Shaping a minibinder against a MoaD/ThiS family protein

The binder covered a face of the MoaD/ThiS family protein from Syntrophotalea acetylenivorans where strands presented aromatic and aliphatic side chains, bordered by loops, a helix and several charged residues. Structures and changes in binding alike were computed by a model that assessed predicted interfaces, and none was measured.

Target sequence: MHNTPNTEVRMFGSLHTIRRKRGLDPRVEMYVLPEGISGYALAHELDLPADKIDRVFINNTACSLDELIRPGDKVAFLSPWRPI

Starting binder, 73 residues: DAFSDDEAEQVRDVFDQFNLTVISLSSSEVKAVGKSGSMILTVYPSGRIEIEFFNMSKKTQKQIEDFLYTFFR

The two are predicted to dock like this:
């Protein structure tokens, strides 16, 4: 079990609101194993509702949730700013 | 007309991830500056946005546009 965070994750839109309502920070640092983790798996680990995730940005580039997140990456999960 | 506290927090965090500091946050306009350049974001009542960049590389502009057009969709 390695506790040294190596990956920055931010959550926006309704995901931000969900984190705040749960008393959690919408910006976290996570440990990601060298082999990486998919966007889907990372969202699940953060207990984010998958149906609310519109896009993931990895190092400021829009990516598929299938894309692999690696140590050192900067990750943003987006839902729409005003979901209506 | 003003952003809520939650909305203002999110706006500042969006620009922070691009290393831009929000210097002005009014009802529908955000001005942000950083070493990579500066910009103005205008948000219309319809939800559409307009972005103006100053002294910023095309690569950085594209990244910001992709994010903001997705976020404010």
């Amino acid at each position: 079990m390695h506790n040294t965070p190596n990956t920055e994750v931010r959550m926006f839109g309704s995901l931000h609101t969900i984190r705040r309502k749960r008393g959690l920070d919408p910006r976290v640092e996570m440990y990601v194993l060298p082999e990486g983790i998919s966007g889907y798996a990372l969202a699940h680990e953060l207990d984010l509702p998958a149906d609310k995730i519109d896009r993931v940005f990895i190092n400021n580039t829009a990516c598929s949730l299938d894309e692999l997140i690696r140590p050192g990456d900067k990750v943003a999960f987006l839902s729409p700013w005003r979901p209506i | 007309d003003a952003f809520s506290d939650d909305e203002a927090e999110q706006v500042r965090d969006v620009f922070d991830q691009f290393n831009l500091t929000v210097i002005s946050l009014s009802s529908s306009e955000v001005k942000a500056v950083g070493k990579s350049g500066s910009m103005i974001l205008t948000v219309y009542p319809s939800g559409r946005i307009e972005i103006e960049f100053f002294n910023m590389s095309k690569k950085t502009q594209k990244q910001i546009e992709d994010f903001l057009y997705t976020f404010f969709r």

The binder met this face mainly through two helices. On helix 1, E9 formed a salt bridge with target R20, D13 and D16 paired with target R10, and V14 lay against target F12. On helix 2, F67 and F71 covered target F12 and L78, and the backbone of F71 hydrogen-bonded to that of target W81. Throughout, residues belong to the binder unless marked as the target's.

The first mutant, E7→A/D16→T/F18→Y/F71→W, had much weaker predicted binding than the start. T16 offered only a hydrogen bond to target R10, where aspartate had formed salt bridges with target R10 and R27. The bulkier W71 kept its backbone bond but lost target F12. Either loss could have mattered, while positions 7 and 18 kept their partners.

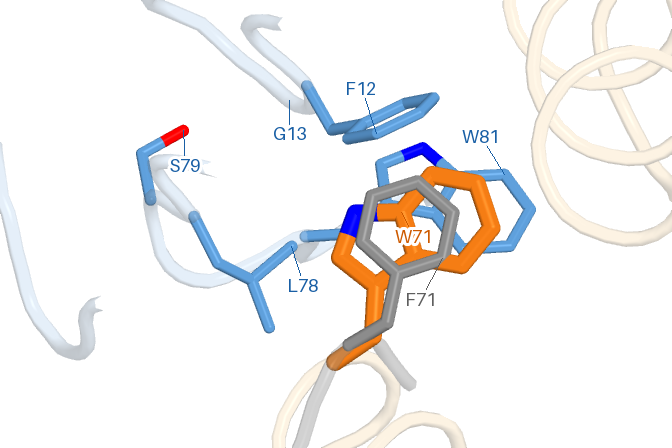
F71→W near target F12, L78 and W81, with the old side chain in gray, the new one in orange and target residues in blue. These views use one predicted model apiece and draw its polar contacts as dashes; some don't hold up in repeat predictions, and the text doesn't count them.

With D13→E/V14→F/D16→R/F18→Y, all on helix 1, predicted binding was weaker. E13 preserved the salt bridge to target R10, but F14 only grazed target F12. R16 made no lasting contact, as might be expected of a positive side chain facing target arginines.

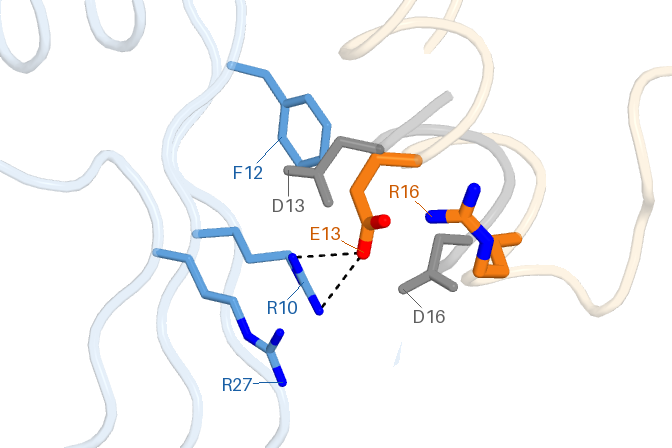
D13→E and D16→R beside target R10, F12 and R27.

D1→P/A8→L/S38→K/N55→G left predicted binding about the same. These positions, spread over loops, helix 1 and strand 3, had no steady hold on the target before or after. The start remained the running best.

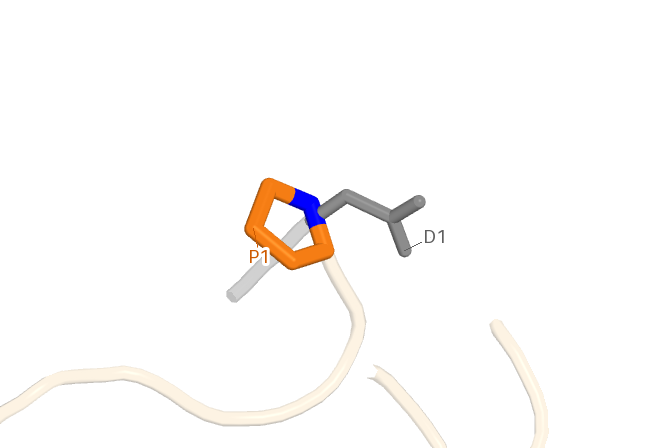
D1→P, with no target residue near enough to be drawn.

E7→K/F72→L weakened predicted binding. K7 still touched target W81, whereas L72, at the end of helix 2, shifted from target W81 to P83. Losing the aromatic pairing may have hurt, although the charge reversal at position 7 could also have contributed.

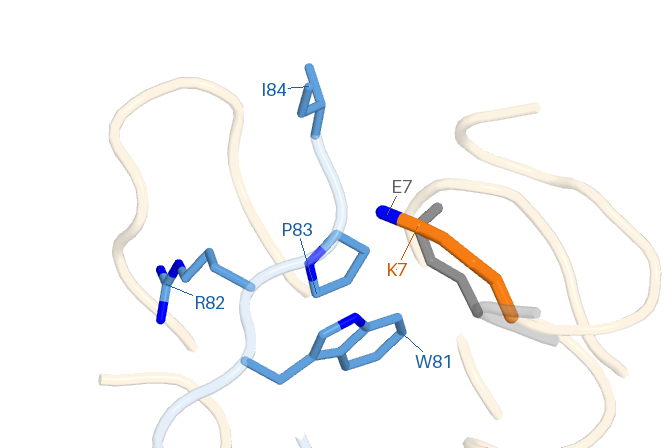
E7→K beside target W81, R82, P83 and I84.

Q17→N/F71→L strengthened predicted binding and became the running best. The shorter amide of N17, on helix 1, left target R10 and hydrogen-bonded to target N60 while keeping target F12 and K74. L71 preserved the phenylalanine's contacts with target F12, L78 and W81, suggesting that this site did not need a ring. Neither replacement was tested alone.

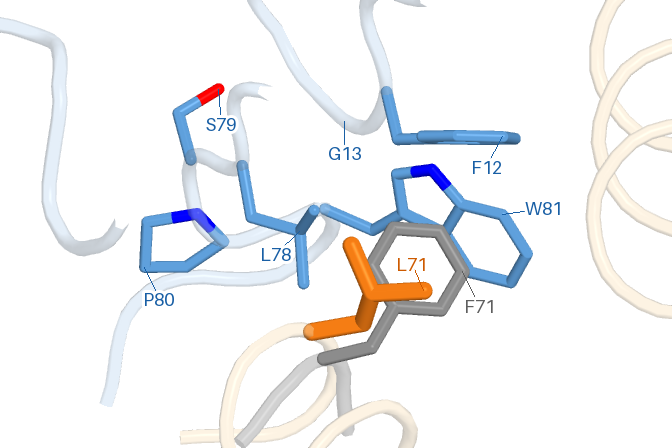
F71→L among target F12, L78, P80 and W81.

For A8→K/V14→I/L71→Y/R73→K, predicted binding was weaker than for the new running best. I14 stayed against target F12, the terminal K73 retained the salt bridge to target D54, and K8 made no steady contact. Y71 reached target G13 but lost target F12, so a larger, more polar ring may have fitted poorly.

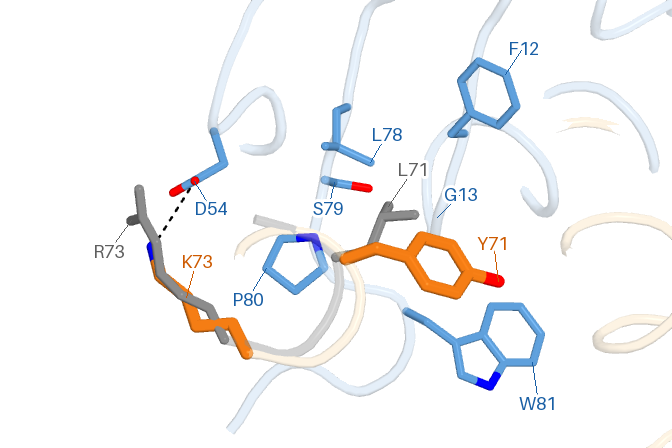
L71→Y and R73→K with target F12, D54, L78 and W81.

V14→L/T70→G made little difference to predicted binding and was not kept. L14 still met target F12, while glycine gave up most of the threonine's contact with target D54 and L78. The side chain at 70 seemed dispensable, unless new polar contacts along helix 1 made up for it.

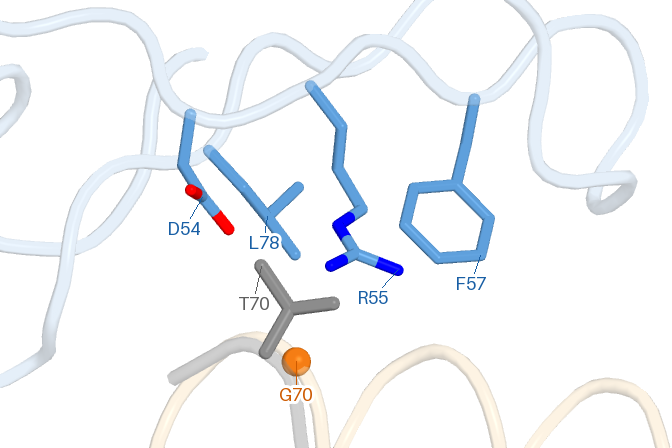
T70→G near target D54, R55, F57 and L78.

F3→Y/D6→E/E7→D/G37→E gave stronger predicted binding, and all four replacements were carried forward. Positions 3 and 7 had only brushed target R82. Now Y3, in the opening loop, rested on target P83 and I84, and D7 on target W81 and P83. Since E6 and E37 had no steady partners, a closer fit to this target loop was a plausible explanation.

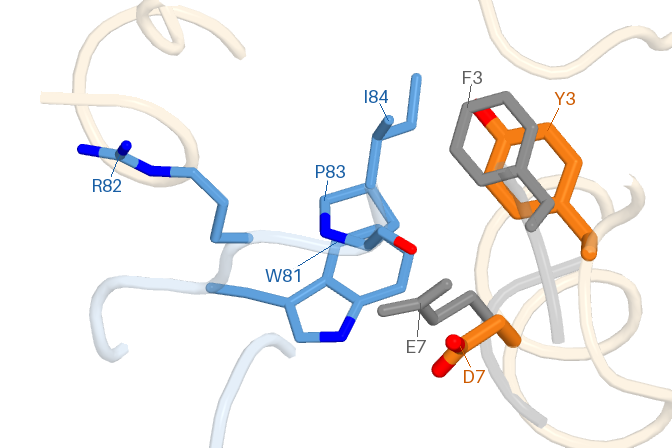
E7→D and F3→Y alongside target W81, R82, P83 and I84.

After E29→D/G34→A, predicted binding was essentially unchanged, and the running best stood. Neither position, in strand 2 and a loop respectively, engaged the target. Shifts elsewhere may have cancelled out, as D7 gained a salt bridge to target R82 and N17 lost its hydrogen bond to target N60.

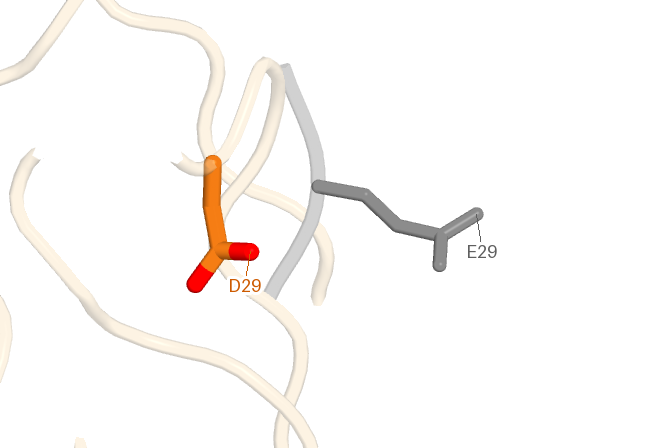
E29→D, with the old binder laid onto the new pose and no target residue close enough to show.

E9→K/Q10→M/F67→W/L71→I made predicted binding much weaker. K9 lost the salt bridge to target R20, and M10 lacked the amide that had bonded to the backbone of target G13. W67 kept the same hydrophobic partners, but I71, branched closer to the backbone than leucine, lost target F12. The cost could have come from either helix.

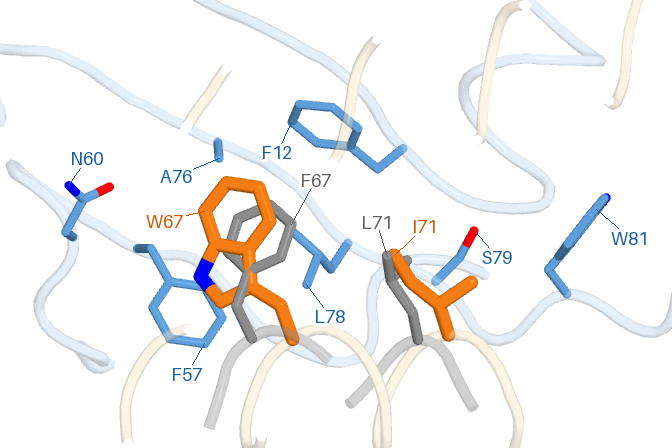
L71→I and F67→W among target F12, F57, A76, L78 and W81.

The mutant E9→A/D13→I/D16→Y/S27→I was predicted to bind far more weakly. No reliable pose emerged, so its contacts were unknown. The replaced acids had paired with target R20, H16 and R10, respectively, and removing them together probably spoiled the charge match between helix 1 and this basic edge.

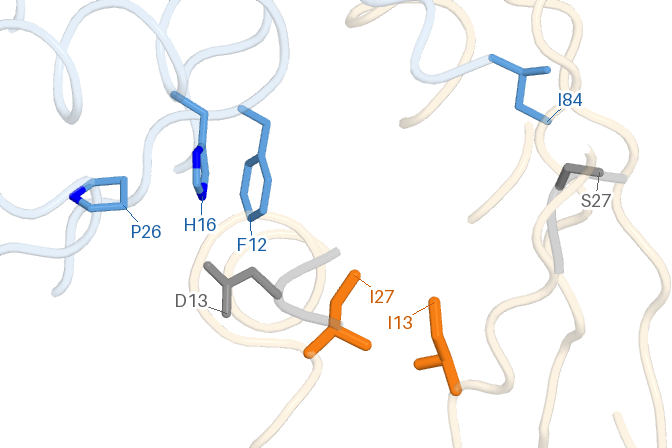
D13→I and S27→I laid onto the earlier design's pose, with target F12, H16, P26 and I84.

V14→I/N17→Y/S28→N/T60→K led to weaker predicted binding. I14 added contact with target W81, and positions 28 and 60 stayed out of the interface. Y17 spread over target F12, K74 and A76 but gave up the hydrogen bond to target N60, suggesting that a small amide suited this spot better than a large ring.

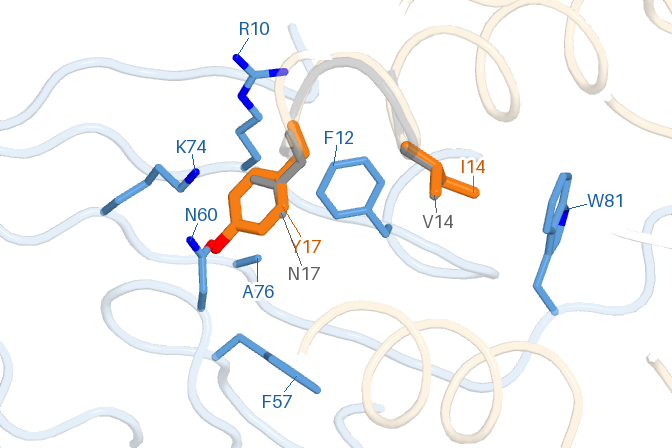
N17→Y and V14→I with target F12, N60, K74, A76 and W81.

With F18→L/Q63→E/F72→Y/R73→F, predicted binding became much weaker, and the binder could not be placed with confidence. F18 and Q63 had both leaned on target N60, while F72 and R73 had lain by target P83 and P80. The old contacts did not reveal which region mattered more.

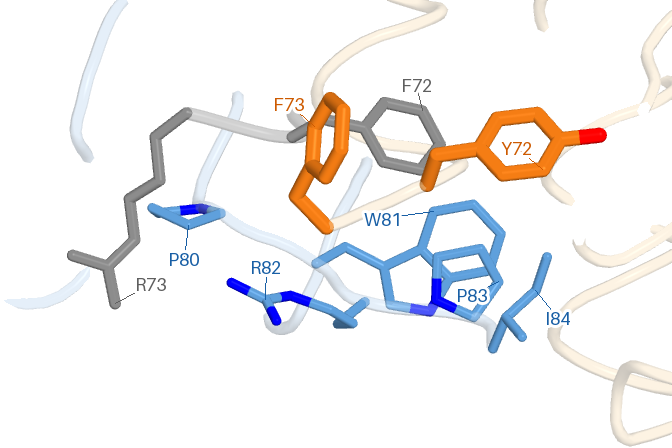
R73→F and F72→Y laid onto the earlier design's pose, beside target P80, W81, R82 and P83.

Q10→R/V14→L/S28→D/F67→V greatly weakened predicted binding. R10 kept the bond to the target G13 backbone and added one to target T17, L14 gained target W81, and D28 had no partner. V67, however, lost target F12 and A76. Valine was probably too small to span the patch that phenylalanine had covered, though a cost from the new charge at 10 could not be excluded.

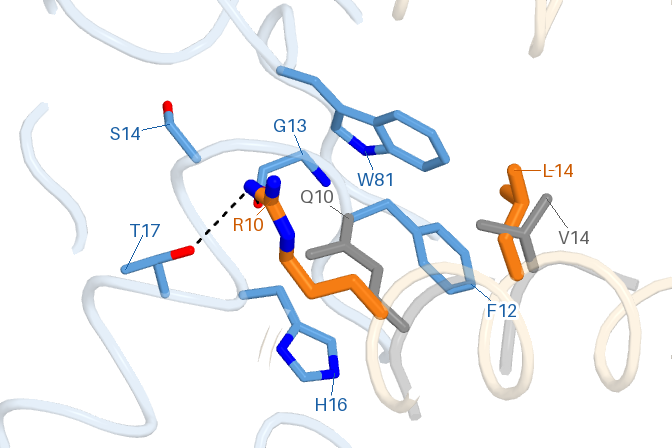
Q10→R and V14→L near target F12, G13, H16, T17 and W81.

For D16→Q/N17→S/F67→A/R73→V, the prediction was far weaker binding, with no dependable pose. The replacements removed the charge paired with target R10, the amide bonded to target N60, and the ring covering target F12, F57, A76 and L78. Any of these losses might have unsettled the interface.

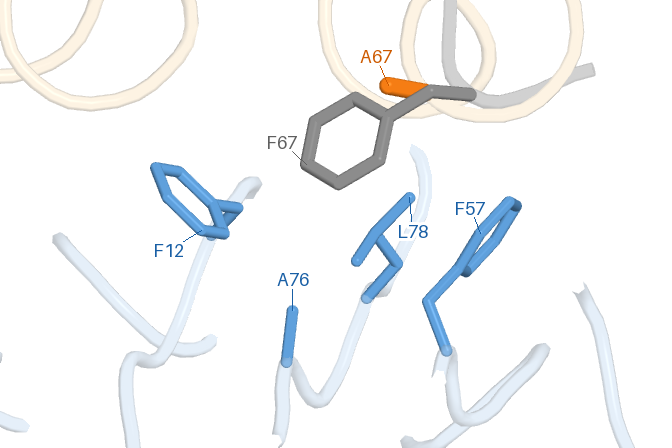
F67→A laid onto the earlier design's pose, facing target F12, F57, A76 and L78.

Y3→F/Q10→L/D16→R/G47→Y came out weaker in predicted binding. The nonpolar L10 could not hydrogen-bond to target G13, R16 lost the salt bridge to target R10, and F3 let go of target P83 and I84. Firmer contact between Y47, on strand 4, and target R82 apparently did not compensate.

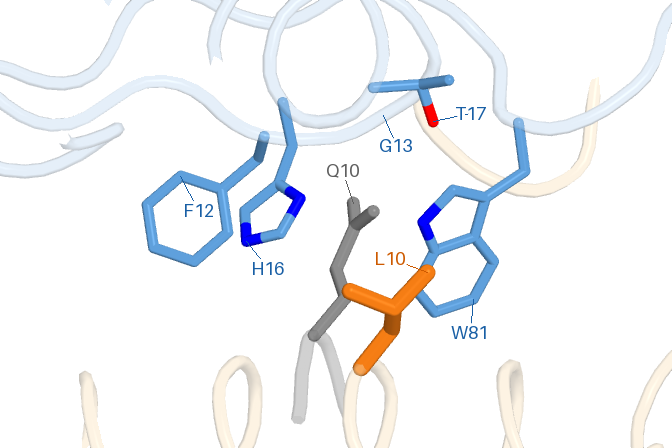
Q10→L beside target F12, G13, H16 and W81.

Under V14→H/N17→D/S46→P/F72→L, predicted binding weakened sharply. D17 formed salt bridges with target R10 and K74, but both it and H14 left target F12. P46 lost a backbone bond to target R82, and L72 moved from target P83 to W81. The new charge pairs seemed a poor exchange for the lost packing and hydrogen bonds.

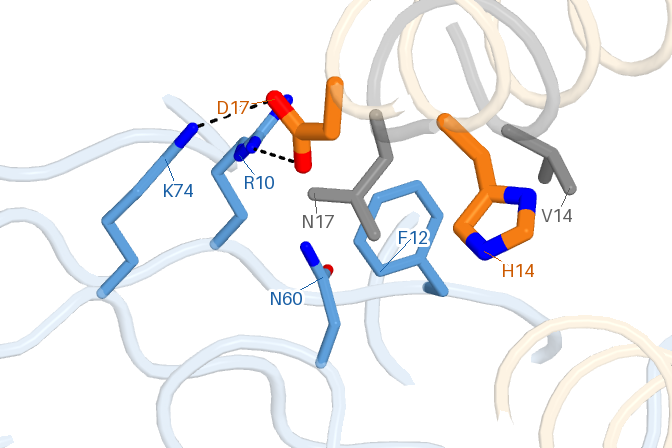
N17→D and V14→H with target R10, F12, N60 and K74, the old binder laid onto the new pose.

E9→R/D13→H held predicted binding roughly level and was not carried forward. R9 replaced a salt bridge with a like charge near target R20, but E6 took over the pairing. H13 traded a hydrogen bond to target H16 for one to the target M11 backbone, and nestled against target R10, F12, H16 and P26. Gains and losses appeared to balance.

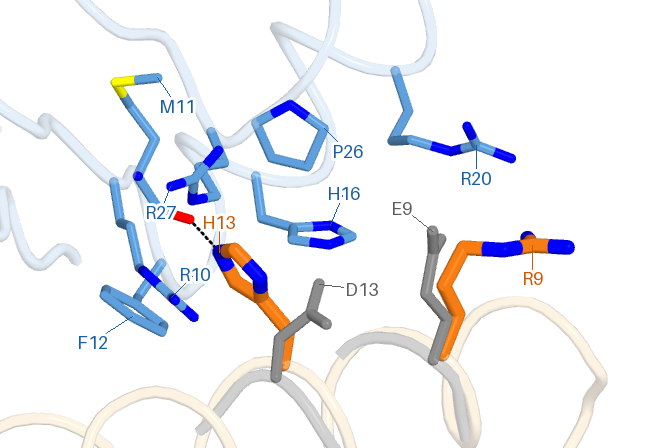
D13→H and E9→R among target R10, M11, F12, H16, R20 and P26.

Y3→F/R12→Y/V14→I/K58→E produced stronger predicted binding and became the running best. F3 moved from target P83 and I84 onto target W81, and I14 reached that same tryptophan while keeping target F12. Y12 and E58 made no steady contact. Better enclosure of target W81 may have helped, but Y3→F and V14→I had each appeared in mutants predicted to be weaker, so neither guaranteed a gain.

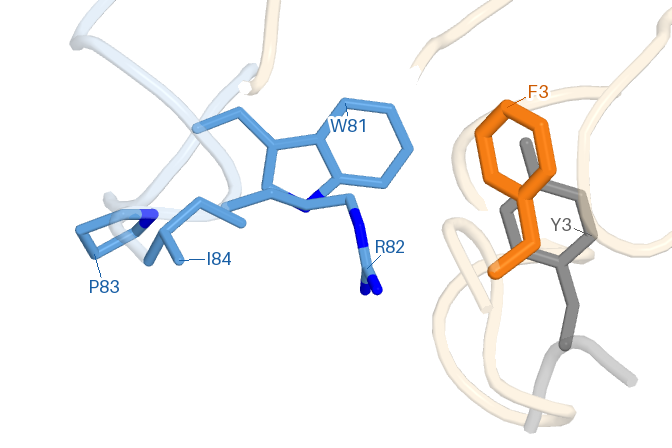
Y3→F beside target W81, R82, P83 and I84.

That mutant was the overall best, with a confidently modelled interface and much stronger predicted binding than the start. It carried D6→E/E7→D/R12→Y/V14→I/Q17→N/G37→E/K58→E/F71→L, position 3 having returned to phenylalanine.

Final binder: DAFSDEDAEQVYDIFDNFNLTVISLSSSEVKAVGKSESMILTVYPSGRIEIEFFNMSEKTQKQIEDFLYTLFR

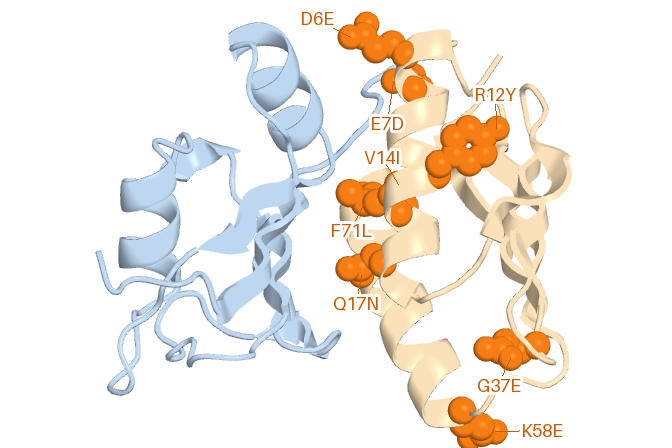
The whole final complex, with the target in pale blue, the binder in pale orange and side chains that differ from the start as orange spheres.

Because replacements always came in groups, the preferences of single positions remained inferences. At the centre, the predictions favored a fitted hydrophobic surface: phenylalanine at 67 across target F12, F57, A76 and L78, leucine at 71 against target F12 and L78 with its backbone bonded to target W81, and an aliphatic residue such as isoleucine at 14. F3, V11 and F72 helped surround target W81.

Around that centre, they favored glutamine at 10 for the target G13 backbone, asparagine at 17 for target N60, and aspartate at 16 for target R10. D7, E9 and R73 added salt bridges to target R82, R20 and D54, although the acid at 9 could be spared in a mutant where E6 took its place. The changes to avoid, judging by predicted binding, were shrinking or enlarging F67, putting tryptophan, tyrosine or isoleucine at 71, placing a ring at 14, giving up the amides at 10 and 17, replacing F72 or R73, and removing the negative charge at 16.